The binder covered a surface of a zinc finger Ran-binding domain-containing protein from Methylocaldum, made up of an extended loop, neighbouring helical turns and short stretches of strand.

Target sequence: MSLVECKACGHRNYEKLFKCRKCGTLTRFGTEKQQLRRFALGVALIIAELMLLKNPTKEDHFRKALELERIPSSFTVEHDLELYDYHDYYLFSALSVGRQGHKTLLTFGFLSLVI

Starting binder, a 94-residue minibinder: HEEEEEERERRRRLQQKIEEFEQEVDEDVDELLEMMASPEANSPAGKQRIKQKARNVKLKLEQLLVLADKAGDEEKIEEVEALIEMVEEIIAAA

Modelled complex:
């Protein structure tokens, strides 16, 4: 267990404390952690925006499902769409099929990818 | 009158789609069984291909099951459920 001195007041604190127990000044650990948190928030916001912009469409899901042979090739848009459920969850999306209470995932989409 | 005609057209379309999906599924099942009978079925690569094919067949069978359920065709439901069980055993064994 390592102790370090507060730069502002000299109080010895556990090295991983965020703020000095005596004066409340950010420790070196606290300062570095706060900077990392701000950077991580910025990255997360950029990723979220990309996920919103690149969320695959219903057509992207059907095209990929046919390519992967998860849907019969006799599928037609005019008559068969009602069999399937497409859900847009904003950051990602899913295509499924099934009966009431029993749904099976066919494809999952995010960032312009459908798997 | 219009509702009766729409219901008959809907049932006819449903039955036609069942037949179309069933034909493709039957071909896929035959192919799966041929893959399992081949010498390659004993290799790790062949086992993975069999497992993936079986998973795709199961997905199509589940779609056929939904259609059979909508049509109320209990004989078809039983047939499809038996095929799903067979395919699940193939997936588990590979």
């Amino acid at each position: 267990m390592s102790l370090v001195e507060c730069k502002a007041c000299g109080h010895r604190n556990y090295e991983k404390l965020f703020k000095c127990r005596k004066c409340g000044t950010l420790t070196r650990f606290g300062t570095e952690k706060q900077q990392l948190r701000r950077f991580a928030l910025g990255v997360a916001l950029i990723i979220a925006e990309l996920m919103l912009l690149k969320n695959p469409t219903k057509e992207d899901h059907f095209r990929k499902a046919l390519e992967l042979e998860r849907i019969p090739s006799s599928f037609t848009v005019e008559h068969d769409l009602e069999l399937y459920d497409y859900h847009d969850y904003y950051l990602f999306s899913a295509l499924s099929v099934g009966r009431q209470g029993h749904k099976t995932l066919l494809t999952f989409g995010f960032l312009s990818l459908v798997i | 009158h219009e509702e009766e005609e729409e219901e008959r057209e809907r049932r006819r379309r449903l039955q036609q789609k069942i037949e179309e999906f069933e034909q493709e599924v039957d071909e896929d099942v035959d192919e799966l069984l041929e893959m399992m009978a081949s010498p390659e079925a004993n290799s790790p690569a062949g086992k993975q291909r069999i497992k993936q094919k079986a998973r795709n067949v199961k997905l199509k069978l589940e779609q056929l099951l939904v259609l059979a359920d909508k049509a109320g065709d209990e004989e078809k439901i039983e047939e499809v459920e038996a095929l799903i069980e067979m395919v699940e055993e193939i997936i588990a064994a590979a």

The binder's first helix lay against target Pro72, Ser73, Ser74 and Asp80. Its second ran from target Leu68 past Tyr84 and Leu83 to Arg99. All structures and binding outcomes here were predicted by computer, not measured.

## Trial 1: positions 24 and 59

Glu24Thr + Leu59Val gave a poorer predicted binder than the starting design. In the first helix, Glu24 had hydrogen-bonded to target Ser73, while Leu59, in the second, had rested against target Arg70 and Leu106. The shorter, β-branched replacements may have lacked the reach, but the variant could not be placed reliably.

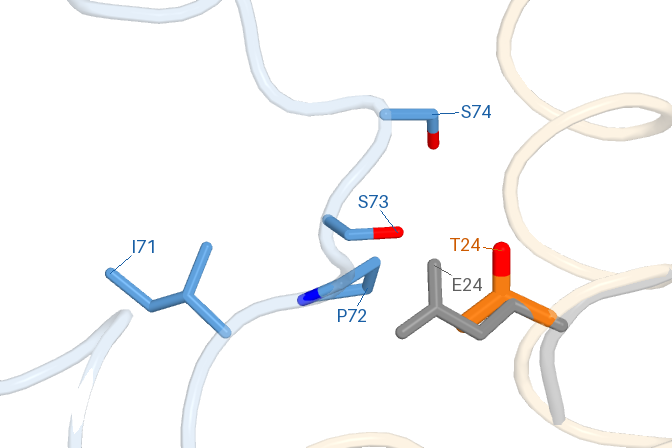
Glu24Thr laid onto the earlier pose near target Pro72 and Ser73, with the old side chain gray, the new one orange and target residues blue. These views use one predicted model apiece and draw its polar contacts as dashes; the text counts only contacts that most of the models share.

## Trial 2: positions 17 and 81

Lys17Arg + Glu81Asp produced a far better predicted binder. Arg17 kept lysine's salt bridge to target Asp80 and hydrogen bond to the Ser74 backbone, and now lay against His79. Binder Phe21 gained contacts with target Phe75 and Asp80. In the third helix, Glu81 had grazed target Arg99, whereas Asp81 made no steady contact. Arginine's broad guanidinium group may have suited the loop, although neither mutation was tested alone. Both were carried forward.

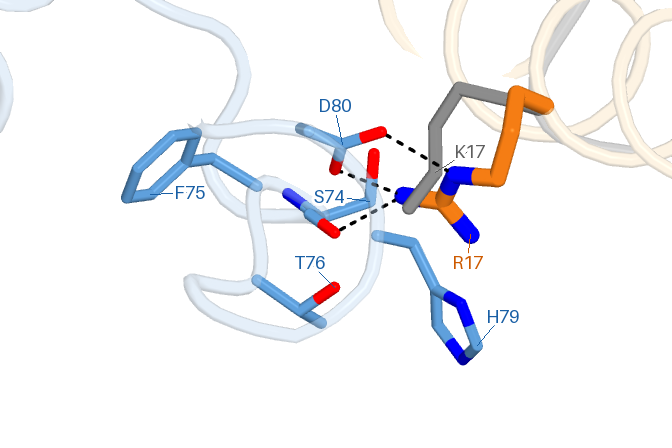
Lys17Arg beside target Ser74, His79 and Asp80.

## Trial 3: positions 17 and 63

With Arg17Val + Gln63Met, the design was a much poorer predicted binder than the best design so far. Gln63, in the second helix, had hydrogen-bonded to target Tyr84 and the Arg70 backbone while touching Ile71 and Val97. No dependable pose emerged, but methionine is ill suited to those bonds, and valine cannot replace Arg17's salt bridge.

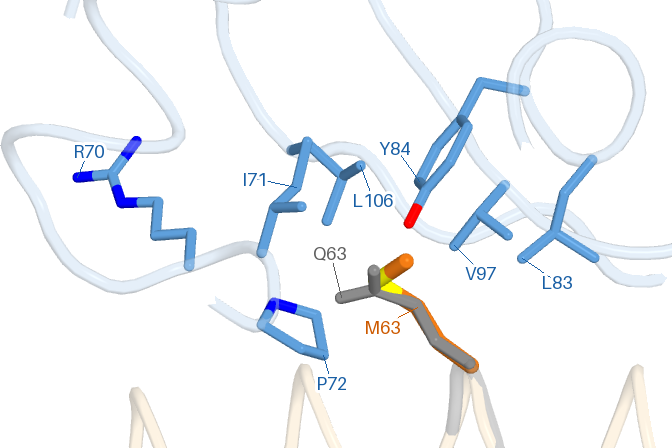
Gln63Met on the earlier pose, near target Arg70, Ile71 and Tyr84.

## Trial 4: positions 20 and 24

Glu20Asp + Glu24Gln made a poorer predicted binder. Glu20 had only brushed target Ser74, and Asp20 formed a backbone hydrogen bond with it. Gln24 still bonded to target Ser73 but lost glutamate's bonds to the Ser73 and Ser74 backbone. A carboxylate may be the better acceptor for this loop.

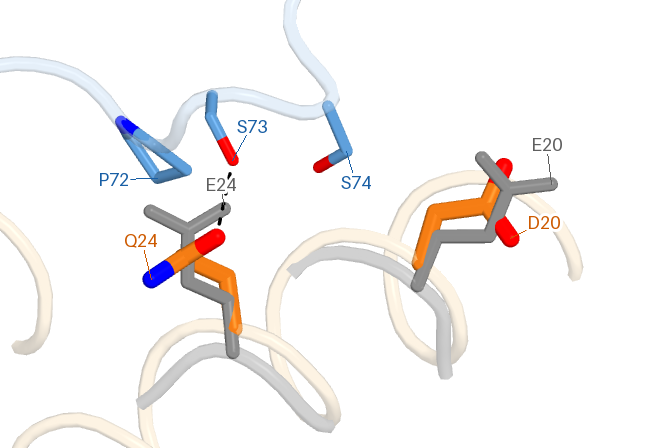
Glu24Gln and Glu20Asp beside target Pro72, Ser73 and Ser74.

## Trial 5: positions 21 and 59

A far poorer predicted binder resulted from Phe21Ala + Leu59Met, and its placement was uncertain. Alanine removed the ring that had covered target Pro72, Phe75 and Asp80, probably leaving a gap. Flexible methionine may also have fitted target Leu106 less snugly than leucine.

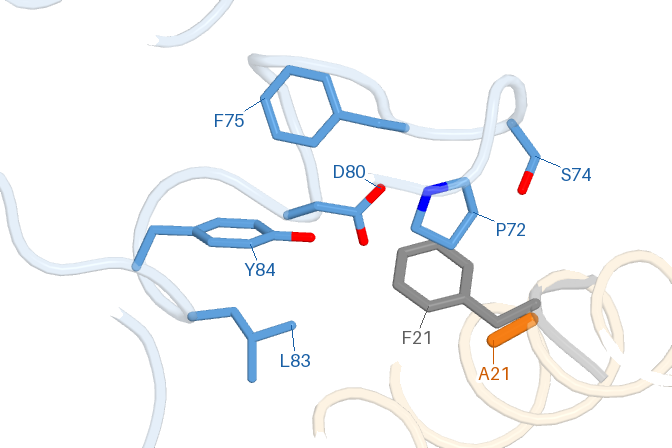
Phe21Ala on the earlier pose, near target Pro72, Phe75 and Asp80.

## Trial 6: positions 62 and 66

Glu62Gln + Val66Leu yielded a poorer predicted binder. Glu62 had hydrogen-bonded to target Thr104, which Gln62 scarcely reached. Leu66 kept valine's contacts with target Leu83 and Gly98 and added Arg99, but binder Asp69 lost its contact with that arginine. The lost bond or crowding by leucine could have been responsible.

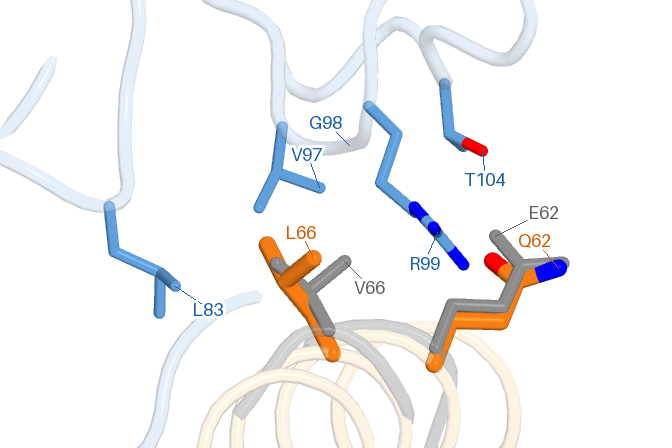
Val66Leu and Glu62Gln near target Leu83, Gly98, Arg99 and Thr104.

## Trial 7: positions 21 and 69

The Phe21Leu + Asp69Tyr variant was a much poorer predicted binder, with no trustworthy pose. Leucine remained hydrophobic but lacked the flat face that Phe21 had offered target Pro72 and Phe75. Tyrosine replaced a small acid beside target Arg99 with a bulky neutral ring. Either change could have mattered.

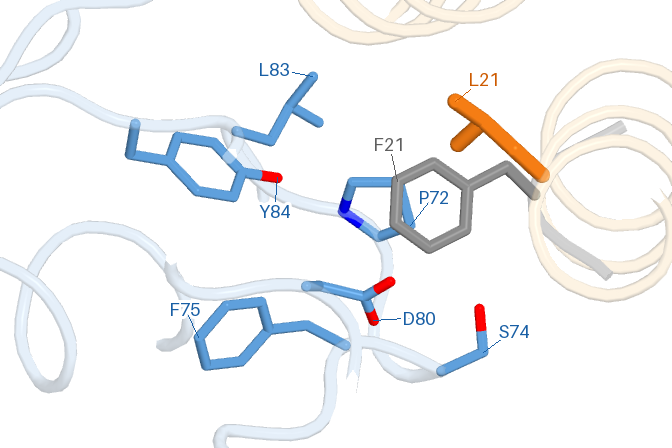
Phe21Leu on the earlier pose, near target Pro72 and Phe75.

## Trial 8: positions 59 and 67

Leu59Phe + Leu67Val gave a far poorer predicted binder. The model did not settle on a pose, so any explanation is tentative. Phenylalanine may have been too large for leucine's place against target Arg70 and Leu106, or valine too short to reach target Leu83 as Leu67 had.

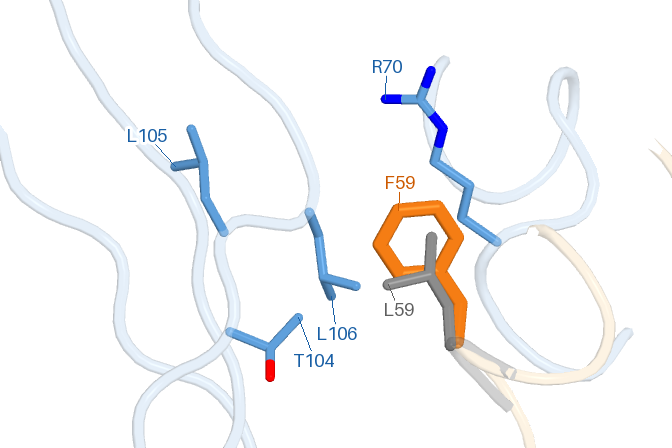
Leu59Phe near target Arg70, Thr104 and Leu106.

## Trial 9: positions 59 and 63

Combining Leu59Phe + Gln63Arg led to a far poorer predicted binder, again without a reliable pose. Besides the added bulk at 59, arginine brought a long, charged side chain to glutamine's place among target Ile71, Tyr84 and Val97, where it may have been hard to accommodate.

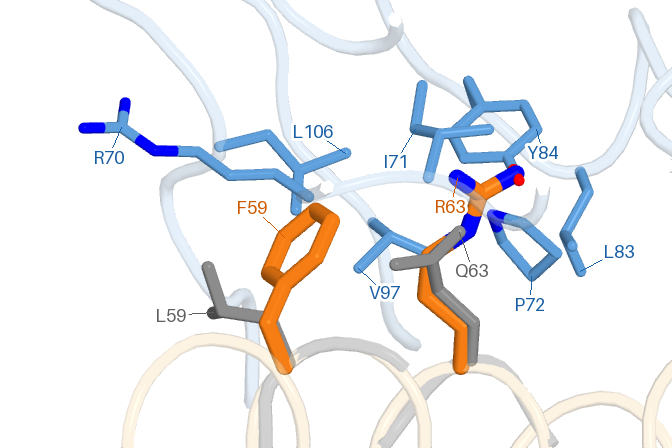
Gln63Arg and Leu59Phe on the earlier pose, near target Arg70, Tyr84 and Leu106.

## Trial 10: positions 24 and 63

Glu24Asp + Gln63Val made a much poorer predicted binder. The pose shifted, and Asp24 lost the hydrogen bonds to the target loop and sat near the like charge of target Glu69. Val63 could not bond to target Tyr84 and only skimmed Arg70, Val97 and Leu106. Binder Phe21 also lost target Phe75 and Asp80, suggesting that the disturbance had spread.

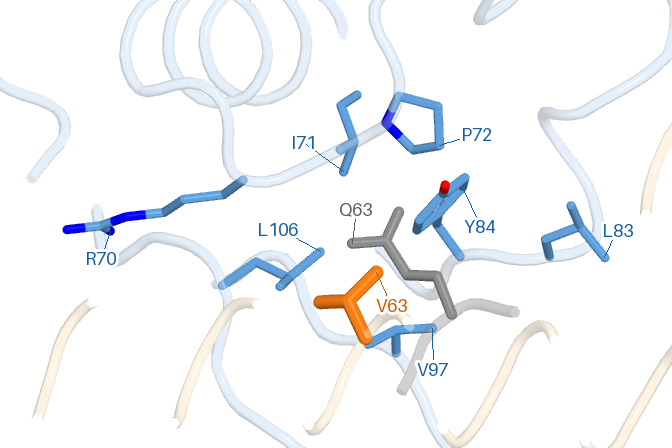
Gln63Val near target Arg70, Tyr84, Val97 and Leu106.

## Trial 11: positions 20 and 65

Glu20Ala + Leu65Ala gave a better predicted binder. Ala20, like glutamate, only brushed target Ser74. Leu65 had no steady contact in the best design so far, but Ala65 rested against target Arg99. Binder Arg17, Val66 and Lys70 added packing against target Asp80, Val97 and Leu83, respectively. Small, helix-favoring alanines may have let the helices settle closer, and both were kept.

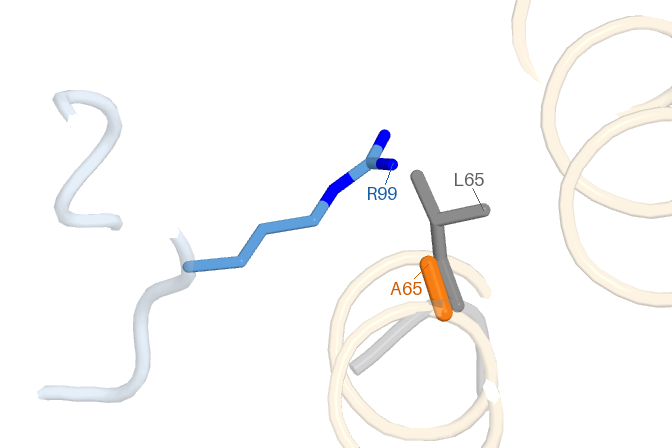
Leu65Ala beside target Arg99.

## Trial 12: positions 60 and 63

Lys60Arg + Gln63Glu resulted in a far poorer predicted binder whose position was uncertain. Lys60 had stretched along target Arg70, Ile71 and Pro72, where arginine's wider tip may have fitted badly. Charged glutamate lacked the amide with which Gln63 could donate a hydrogen bond to the target Arg70 backbone, and may have been costly to bury.

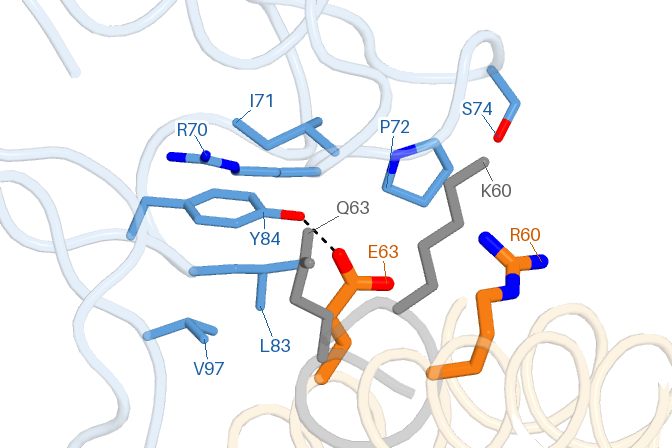
Gln63Glu and Lys60Arg on the earlier pose, near target Arg70, Ile71, Pro72 and Tyr84.

## Trial 13: positions 62 and 66

After Glu62Ala + Val66Ser, the design was a much poorer predicted binder and could not be docked with confidence. Glu62 had by then only grazed target Thr104, whereas Val66 had nestled among target Leu83, Val97, Gly98 and Arg99. Losing that nonpolar packing to a small polar serine seemed the likelier cause.

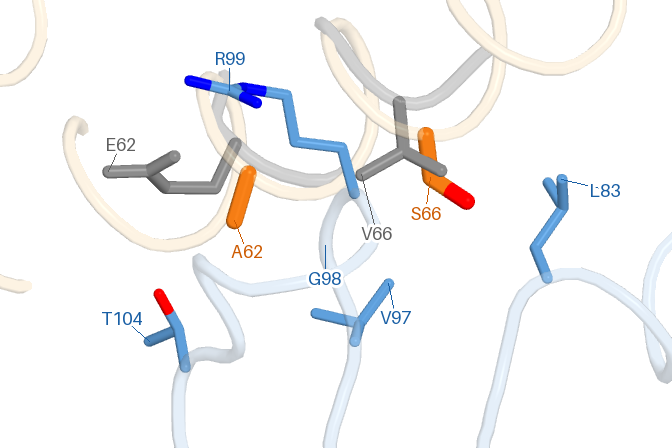
Val66Ser and Glu62Ala on the earlier pose, near target Leu83, Val97 and Thr104.

## Trial 14: positions 60 and 63

Lys60Ile + Gln63Asn produced a far poorer predicted binder. Ile60 touched the same target residues as lysine. Asn63 kept both hydrogen bonds, exchanging packing on target Ile71 and Val97 for Pro72. These modest changes did not explain so large a drop, though removing lysine's charge near target Glu69 may have contributed.

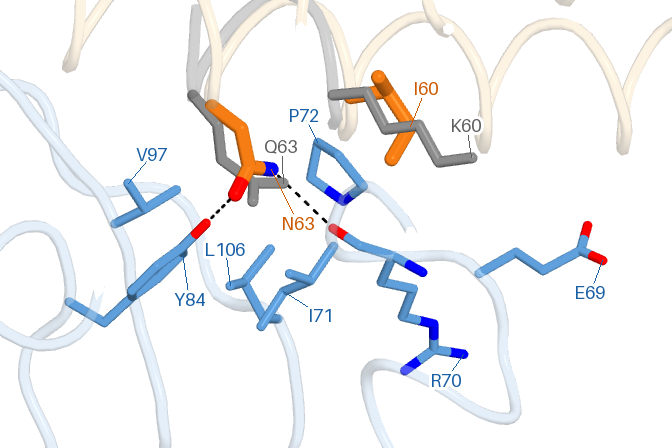
Gln63Asn and Lys60Ile near target Glu69, Arg70, Pro72 and Tyr84.

## Trial 15: positions 1 and 63

His1Asn + Gln63Thr made a better predicted binder, and both mutations were carried forward. Neither residue at the binder's N terminus contacted the target steadily. Thr63 kept the hydrogen bond to target Tyr84 and packed against Tyr84 and Pro72, giving up Arg70, Ile71 and Val97. Threonine has roughly valine's shape but carries a hydroxyl, which may have supplied that bond from a compact side chain. With several contacts lost, however, the gain was not fully explained.

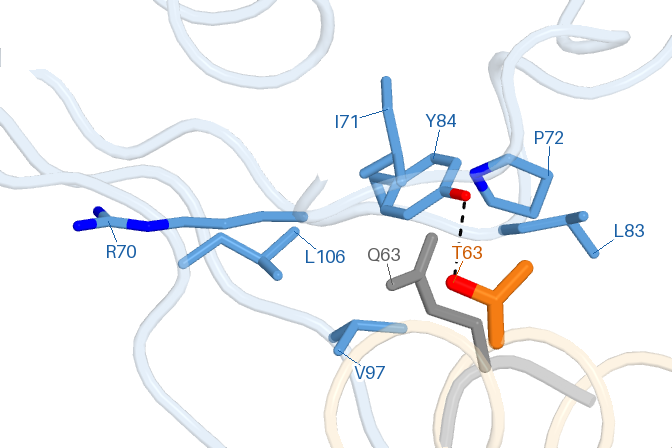
Gln63Thr near target Ile71, Pro72 and Tyr84.

## Trial 16: positions 9 and 80

Glu9Arg + Val80Ile left an essentially unchanged predicted binder, and neither mutation was kept. These positions, in the binder's first and third helices, made no steady target contact before or after, which probably explained why even a charge reversal mattered little.

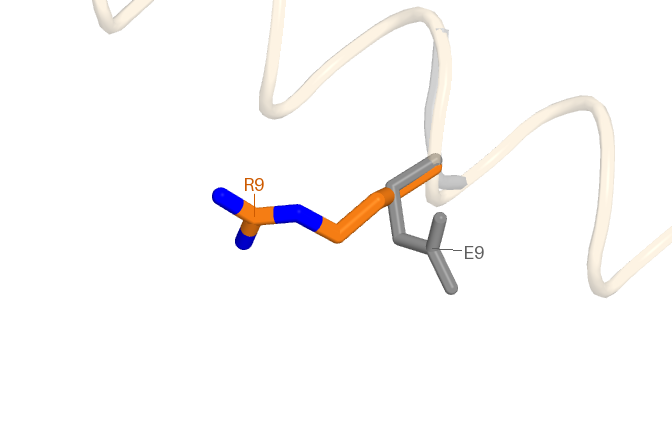
Glu9Arg, with no target residue close enough to be drawn.

## Trial 17: positions 67 and 81

Leu67Phe + Asp81Tyr gave a far poorer predicted binder with no dependable pose. Leu67 had lain against target Leu83, where a ring may have been too bulky. Binder Asp81 had by this stage formed a salt bridge with target Arg99, which tyrosine could not maintain.

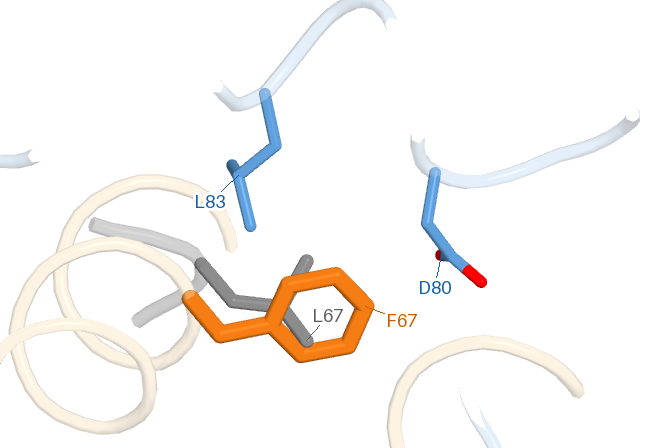
Leu67Phe near target Asp80 and Leu83.

## What the predictions favor

The best design overall came from trial 15 and carried His1Asn + Lys17Arg + Glu20Ala + Gln63Thr + Leu65Ala + Glu81Asp. It was a far better predicted binder than the starting design, and its interface was modelled with confidence.

Final sequence: NEEEEEERERRRRLQQRIEAFEQEVDEDVDELLEMMASPEANSPAGKQRIKQKARNVKLKLETLAVLADKAGDEEKIEEVDALIEMVEEIIAAA

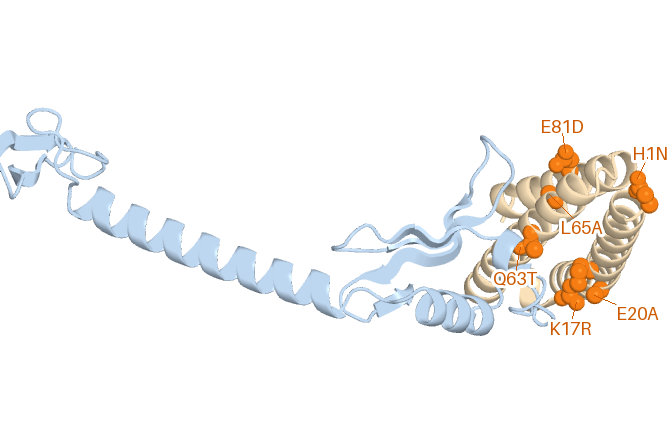
The final complex, with the target pale blue, the binder pale orange and side chains that differ from the start as orange spheres.

Because mutations came in pairs, the preferences at single positions remain inferences. On the binder's first helix, the predictions favor arginine at 17 for target Asp80 and Ser74, an aromatic ring at 21 over target Pro72 and Phe75, and glutamate at 24 for the target's serine loop. On the second, they favor leucine at 59 against target Leu106, lysine at 60 along the loop, and threonine at 63 bonding to target Tyr84. Valine at 66 and leucine at 67 suit target Leu83, while alanine at 65 and aspartates at 69 and 81 suit target Arg99.

The changes to avoid, on these predictions, are shortening or neutralizing binder Glu24, removing the Phe21 ring, placing long or charged side chains at 63, resizing the aliphatic residues at 59, 66 and 67, and replacing the acids near target Arg99 with bulky rings.